Client: A phenylalanine at the very end of the chain marks this site on thiamine-phosphate synthase, from the Bacteroidota/Chlorobiota group.

The target is: MISKLQYITQDIPDRTHAELAGEACLHGISWVQFRSKLLKGDDLIKSALDVKNICTYYKSIFIINDYVRLAKEIKADGVHLGKSDITPIEARKILGSGFLIGGTANTFEDILSLHEQGVDYIGLGPFRFTETKKNLSPILGIDGYKEIVSKCREHEIDIPIIAIGGIIESDVEEIMQTGVYGIAVSSVITNSSNKKKTVASLHATMNTMNTLLRNIKF

My starting minibinder is: SKEELKDEIIDAVKKIFELSPGATPEGFEEAKEEVKDLVEVSDIDIIERMLESVRRILEKVKRAQ

Modelled complex:
């Protein structure tokens, strides 16, 4: 069963992706997505291998963003595919049944397509506007997540939905109340001055909400 | 005071279930056991945050009455 909290690495000046992953895993992260927009060629491969070695040491799930053939070559646990990447069906042909495949969704219609293509989880966003998104999809907010989760329930779609996009620690309680399976974060953990406390607080909030929500309505 | 905080969380969860349509005694017992497990593995400041979160949910449920 995949974790409810995914950490996504970043391109940070003077920091390696492996350092970021190592700090996150040391403090309780068990699900890591390697994501780099700046690294290329051999540097990308080396960085991905270094992150994989960290995840192996901590027994964390290791996901590669975009690069399907790299994921196969270095034996990652899975991939996360954006809308401009190869399709989940095509990625499954390359990777086989043993890999996790995640897909990006912005709408319920995107979720229907990904469900038909057999993804293992869905990254649904953006929750909030961020400066890193030049060609912005409409922000979902709390109401957007509630509506989409309700539609998934009506269609008997039970694939884990992971909320993503501009999430900060104070959002998590309300996001979990929408019924999403979990969250994906980057800067919240990367930039924390006390990663142990931040990760513990995120887990506690998410687990407490999950306990309550299974048995009550809001 | 870890034990005291656990009791306060469980008391708040009990009130939430009493006020919630569709809640069952079986559901409350499951939630109680999950709270005990979470408290057992958590530092006291994290348990304090759990209590604050549960109390916010209780207030939300009360307002929905």
């Amino acid at each position: 069963m995949i974790s409810k909290l995914q950490y996504i690495t970043q391109d940070i000046p003077d920091r390696t992706h492996a350092e970021l992953a190592g700090e996150a895993c040391l403090h309780g992260i068990s699900w890591v997505q390697f994501r780099s927009k700046l690294l290329k060629g051999d540097d990308l491969i080396k960085s991905a291998l270094d992150v994989k070695n960290i995840c192996t040491y901590y027994k964390s799930i290791f996901i590669i963003n975009d690069y399907v053939r790299l994921a196969k070559e270095i034996k990652a646990d899975g991939v996360h595919l954006g809308k401009s990447d190869i399709t989940p069906i095509e990625a499954r042909k390359i990777l086989g049944s043993g890999f996790l495949i995640g897909g990006t969704a912005n709408t319920f219609e995107d979720i229907l397509s990904l469900h038909e293509q057999g993804v293992d989880y869905i990254g649904l966003g953006p929750f909030r506007f961020t400066e890193t998104k030049k060609n912005l999809s409409p922000i979902l907010g709390i109401d957007g997540y509630k509506e989409i989760v309700s539609k998934c329930r009506e269609h008997e779609i039970d694939i884990p939905i992971i909320a993503i996009g501009g999430i900060i620690e104070s959002d998590v309680e309300e996001i979990m109340q929408t019924g999403v399976y979990g969250i994906a974060v980057s800067s919240v953990i990367t930039n924390s001055s006390n990663k142990k406390k931040t990760v513990a607080s995120l887990h506690a909030t998410m687990n407490t909400m999950n306990t309550l929500l299974r048995n009550i309505k809001f | 005071s870890k034990e005291e905080l656990k009791d306060e969380i469980i008391d708040a969860v009990k009130k939430i279930f009493e006020l919630s349509p569709g809640a069952t005694p079986e559901g409350f017992e499951e939630a109680k056991e999950e709270v005990k497990d979470l408290v057992e593995v958590s530092d006291i400041d994290i348990i304090e945050r759990m209590l604050e979160s549960v109390r916010r949910i209780l207030e939300k449920v009360k307002r929905a009455q």

Consultant: That residue, target F218, sits on a short tail beside a mostly helical site. Every structure and outcome we discuss is computed, not measured.

Client: The first trial is E34Q. Binder E34, in helix 2, rests against target T211, hydrogen-bonds to it and forms a salt bridge with target R214. Does binding become more or less favourable?

Consultant: Less, by the prediction. The variant has no reliable bound position, so lost attraction to R214 is only a possible cause.

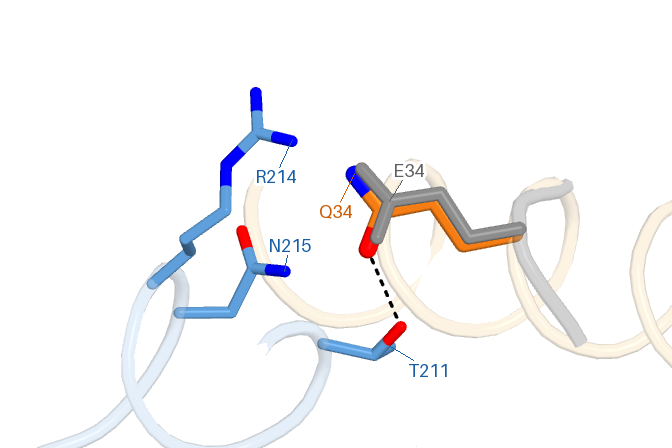
E34Q near target T211, R214 and N215, with the old side chain gray, the new one orange and target residues blue. The close-ups each come from a single predicted structure, whose polar contacts are dashed; a bond that most other predictions lack is treated as absent in the text.

Client: E34G removes that side chain altogether. Is binding increased, decreased or unchanged?

Consultant: Decreased, in the model. Glycine only grazes T211, the hydrogen bond and salt bridge vanish, and binder I16 leaves target I216. Glycine may also loosen the helix.

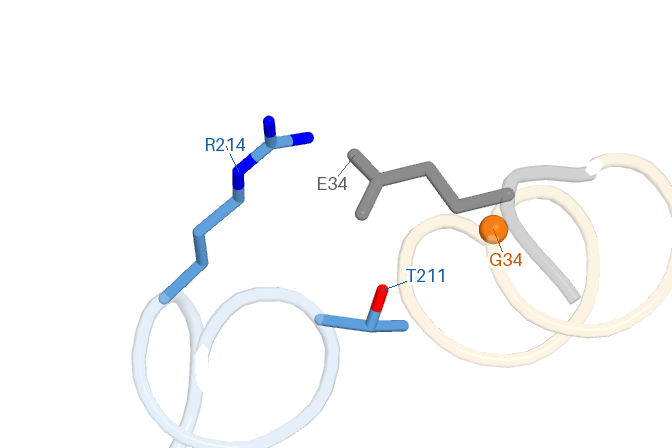
E34G beside target T211 and R214.

Client: In helix 3, binder D45 pairs with target K197. Would D45N outcompete the current lead?

Consultant: No, it is predicted to lose by a wide margin, and its placement is uncertain. Asparagine is similar in size but neutral, which suggests that the charge matters.

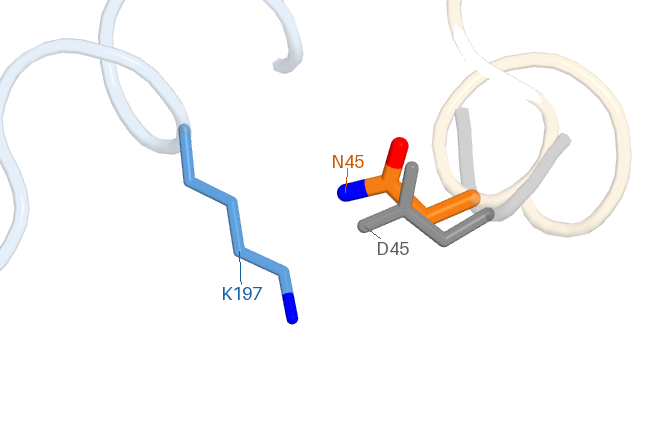
D45N laid onto the earlier design's pose, with target K197.

Client: What does E34D+R56I do to binding? Binder E34 engages T211 and R214, while R56 in helix 3 forms a salt bridge with target E173.

Consultant: Predicted favourability goes down. D34 keeps the salt bridge and packing but not the hydrogen bond, and I56 hardly reaches E173. Binder S53 now leans on E173, while binder I16 loses target I216 and binder R49 its hydrogen bond to target S201. Either replacement could be responsible.

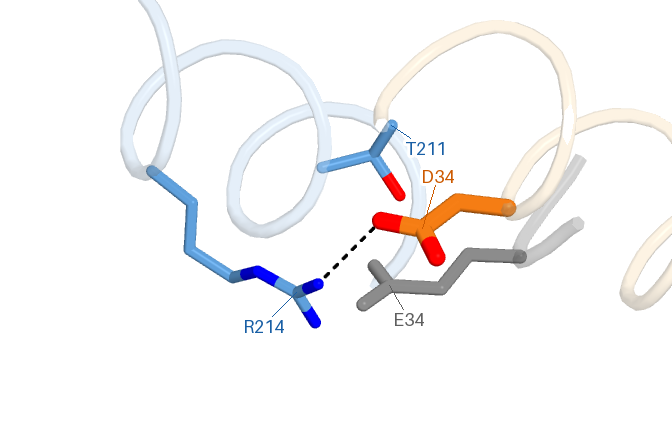
E34D beside target T211 and R214.

Client: Besides bonding to S201, R49 in helix 3 pairs with target E169. How would you classify R49D?

Consultant: As a decrease in computed binding. No dependable arrangement emerges, but a carboxylate facing E169 would probably turn attraction into repulsion.

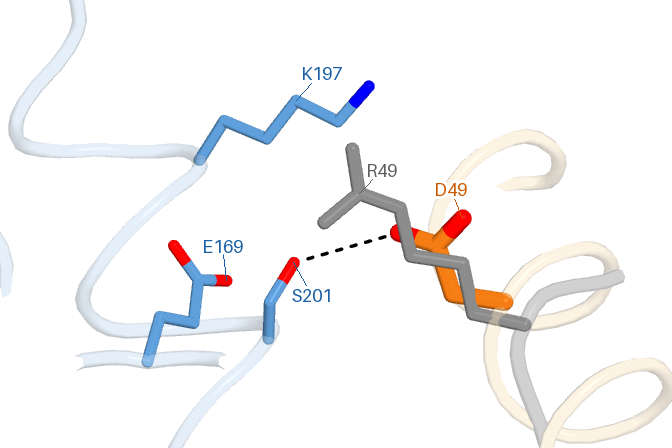
R49D with target E169, K197 and S201.

Client: Binder S53, one turn further along, hydrogen-bonds to target E173. Would S53I beat the current lead, still the starting design?

Consultant: Yes, the model expects so, and S53I is carried forward. Isoleucine nestles against target E173, T205 and T208, although binder F17 loses target I216. Covering the nonpolar parts of those polar side chains seems worth more than the serine's hydrogen bond.

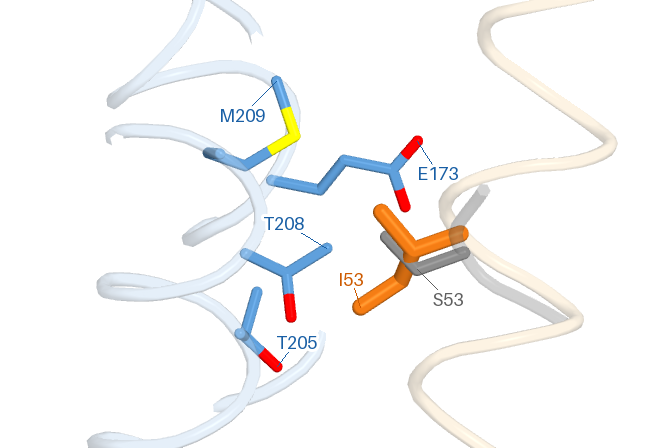
S53I among target E173, T205, T208 and M209.

Client: Next is M50W+I53V, both in helix 3. Binder M50 only brushes target A204 and T208, and I53 has the contacts you just described. How does binding respond?

Consultant: Its predicted favourability drops sharply. W50 meets target A204 and L212 and hydrogen-bonds to T208, while V53 touches A204 and T205. But the binder shifts: its D45 loses target K197, its V13 loses L212, its I46 loses A200, and its R49 ends up against the like-charged K197. The bulky tryptophan may force this, though valine's share cannot be separated.

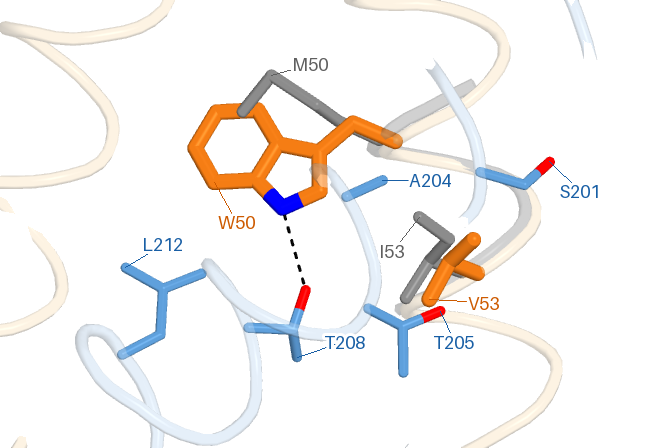
M50W+I53V with target S201, A204, T205, T208 and L212, the old binder laid onto the new pose.

Client: E34Q comes up again, now with I53 present and E34 still engaging target T211 and R214. Is binding increased, decreased or unchanged?

Consultant: Decreased, the model says. Glutamine preserves both the packing and the hydrogen bond at T211, so the missing R214 salt bridge is the likely cost.

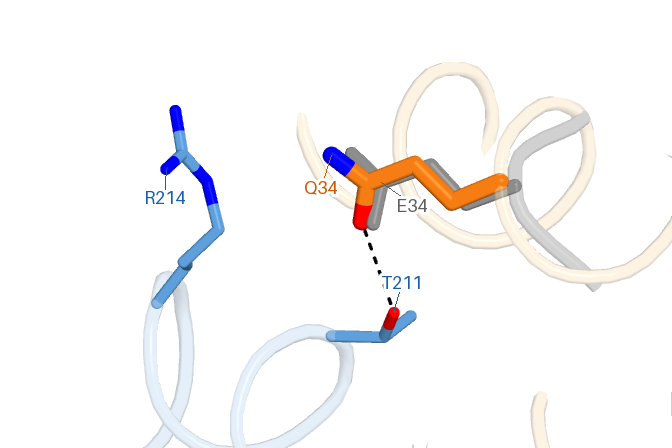
E34Q beside target T211 and R214.

Client: Binder P21 lies in a loop, with no lasting target contact. Would P21V outcompete the current lead?

Consultant: No, it is expected to lose. Valine just skims target N215, which explains little. Proline's rigidity may help shape the loop.

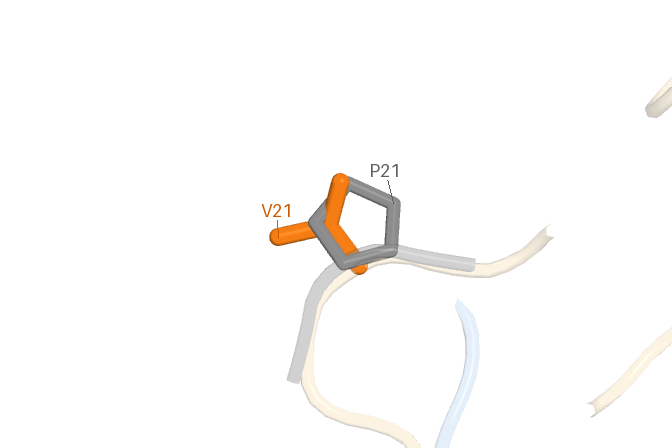
P21V, with no target residue near enough to draw.

Client: And how does P21E, at that same loop position, affect binding?

Consultant: Computed favourability goes down. Glutamate finds no regular partner, though binder F17 regains target I216. The contacts don't account for it, but both results fit a structural role for proline.

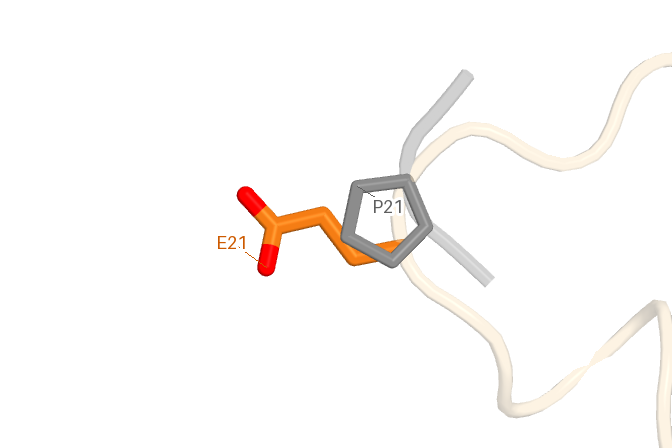
P21E, with no target residue within drawing range.

Client: How would you classify D45W, which replaces the aspartate paired with target K197?

Consultant: As a large decrease in predicted binding. Tryptophan lies against target K197, A200 and S201, while binder F17 regains I216 and binder I46 loses S201. As with asparagine, the charge is gone, and added packing apparently cannot compensate.

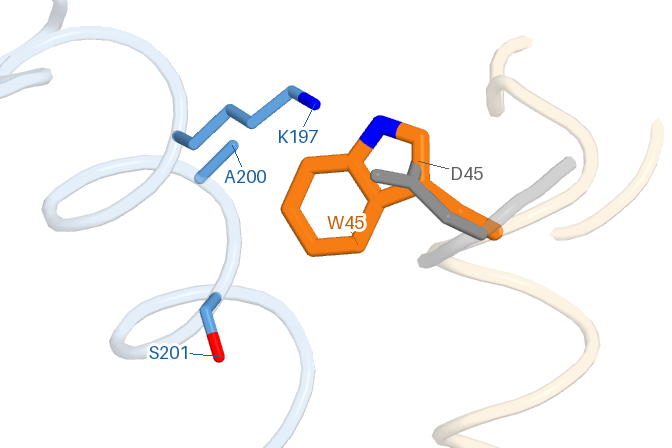
D45W with target K197, A200 and S201.

Client: Binder I53 sits against target E173, T205 and T208. Would I53D win against the current lead?

Consultant: No, it is predicted to lose heavily, with no trustworthy placement. Aspartate probably sacrifices nonpolar packing while bringing a negative charge close to E173.

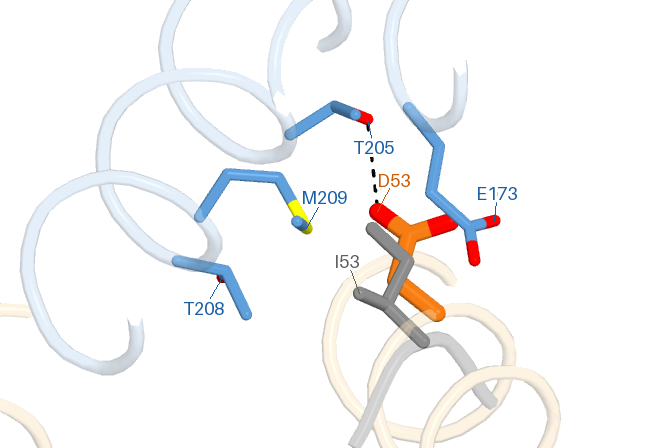
I53D among target E173, T205, T208 and M209.

Client: Now S42Y+I57M. Binder S42 is a loop residue without a consistent target contact, and I57 in helix 3 touches target M209, L212 and F218. What happens to binding?

Consultant: Predicted favourability goes up, and both replacements join the current lead. Y42 covers target A200 and A204, hydrogen-bonding to N207 and the backbone of A204. M57 keeps the isoleucine's partners, and binder F17 regains target I216. The small alanines plausibly leave room for a ring, and flexible methionine may suit the hydrophobic patch, but neither replacement can be credited alone.

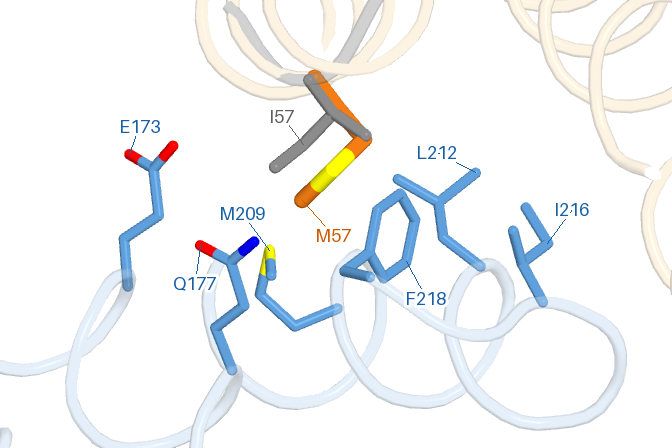
I57M with target E173, Q177, M209, L212, I216 and F218.

Client: Binder V35, in helix 2, makes no sustained contact with the target. Does V35F increase binding, decrease it or leave it unchanged?

Consultant: It increases modelled binding and is kept. Phenylalanine reaches target T208, T211 and L212, and binder M50 settles onto A204. The larger side chain probably fills space that valine leaves empty.

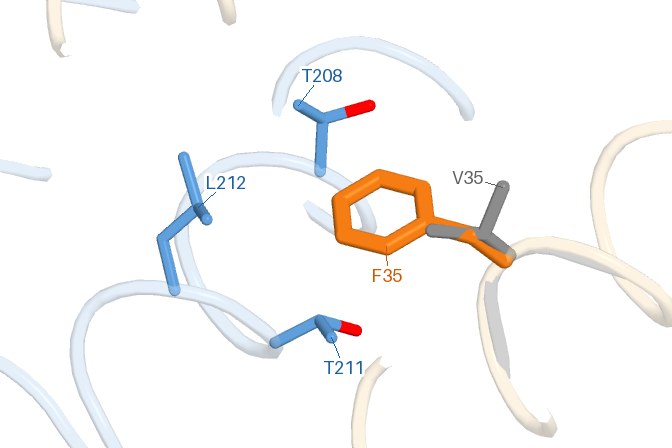
V35F beside target T208, T211 and L212.

Client: Would D45N+K60A outcompete the current lead? In helix 3, D45 pairs with target K197 and K60 hydrogen-bonds to target Q177.

Consultant: No, the prediction puts it far behind. Neither new residue holds a target contact, although binder A31 now meets target N215. Given its earlier result alone, D45N may explain much of the loss, while the effect of K60A remains unknown.

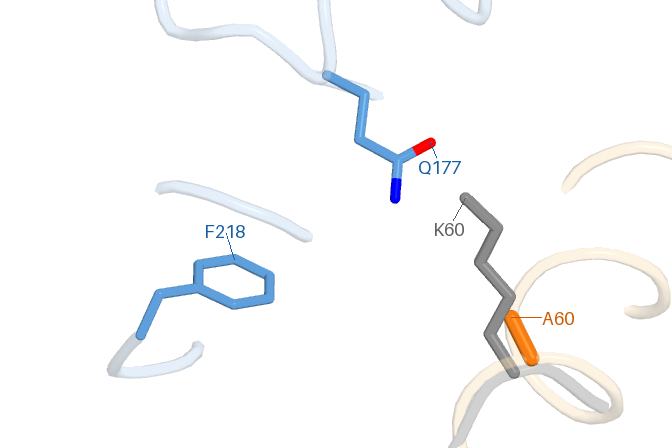
K60A with target Q177 and F218.

Client: Which design comes out best overall?

Consultant: The one carrying V35F+S42Y+S53I+I57M. It is predicted to bind far better than the start, and its interface is modelled with confidence.

Its sequence is: SKEELKDEIIDAVKKIFELSPGATPEGFEEAKEEFKDLVEVYDIDIIERMLEIVRRMLEKVKRAQ

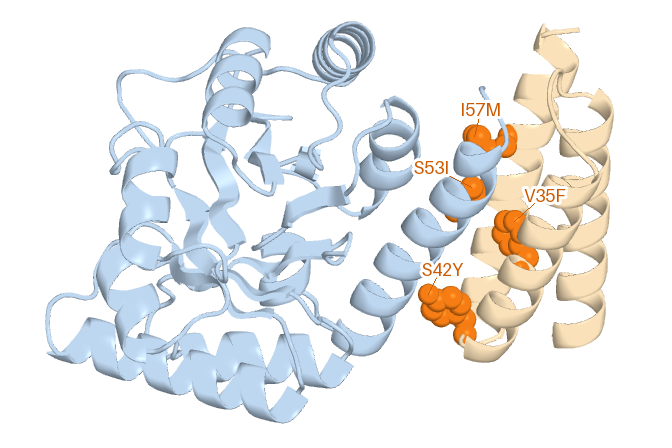
The whole final complex, with the target pale blue, the binder pale orange and side chains that differ from the start as orange spheres.

Client: So what does this target want from a binder?

Consultant: The predictions favour a nonpolar centre edged with complementary charges. At the edges, they prefer binder aspartate at 45 for target K197, glutamate at 34 for R214 and T211, and arginine at 49 for E169. In the centre, they favour isoleucine at 53 against target E173, T205 and T208, and phenylalanine at 35 against T208, T211 and L212.

Tyrosine at 42, over the target's alanines, and methionine at 57, beside its F218, are supported only as a pair. Binder V13, I16 and F17 cover the target's hydrophobic end, though no trial varies them.

The predictions argue against removing or reversing those edge charges, especially at 45, putting an acid at 53, or giving up the loop proline at 21. They also suggest caution with bulk: the retained rings occupy positions that start without a steady contact, whereas both tryptophan variants lose the K197 salt bridge and fare far worse.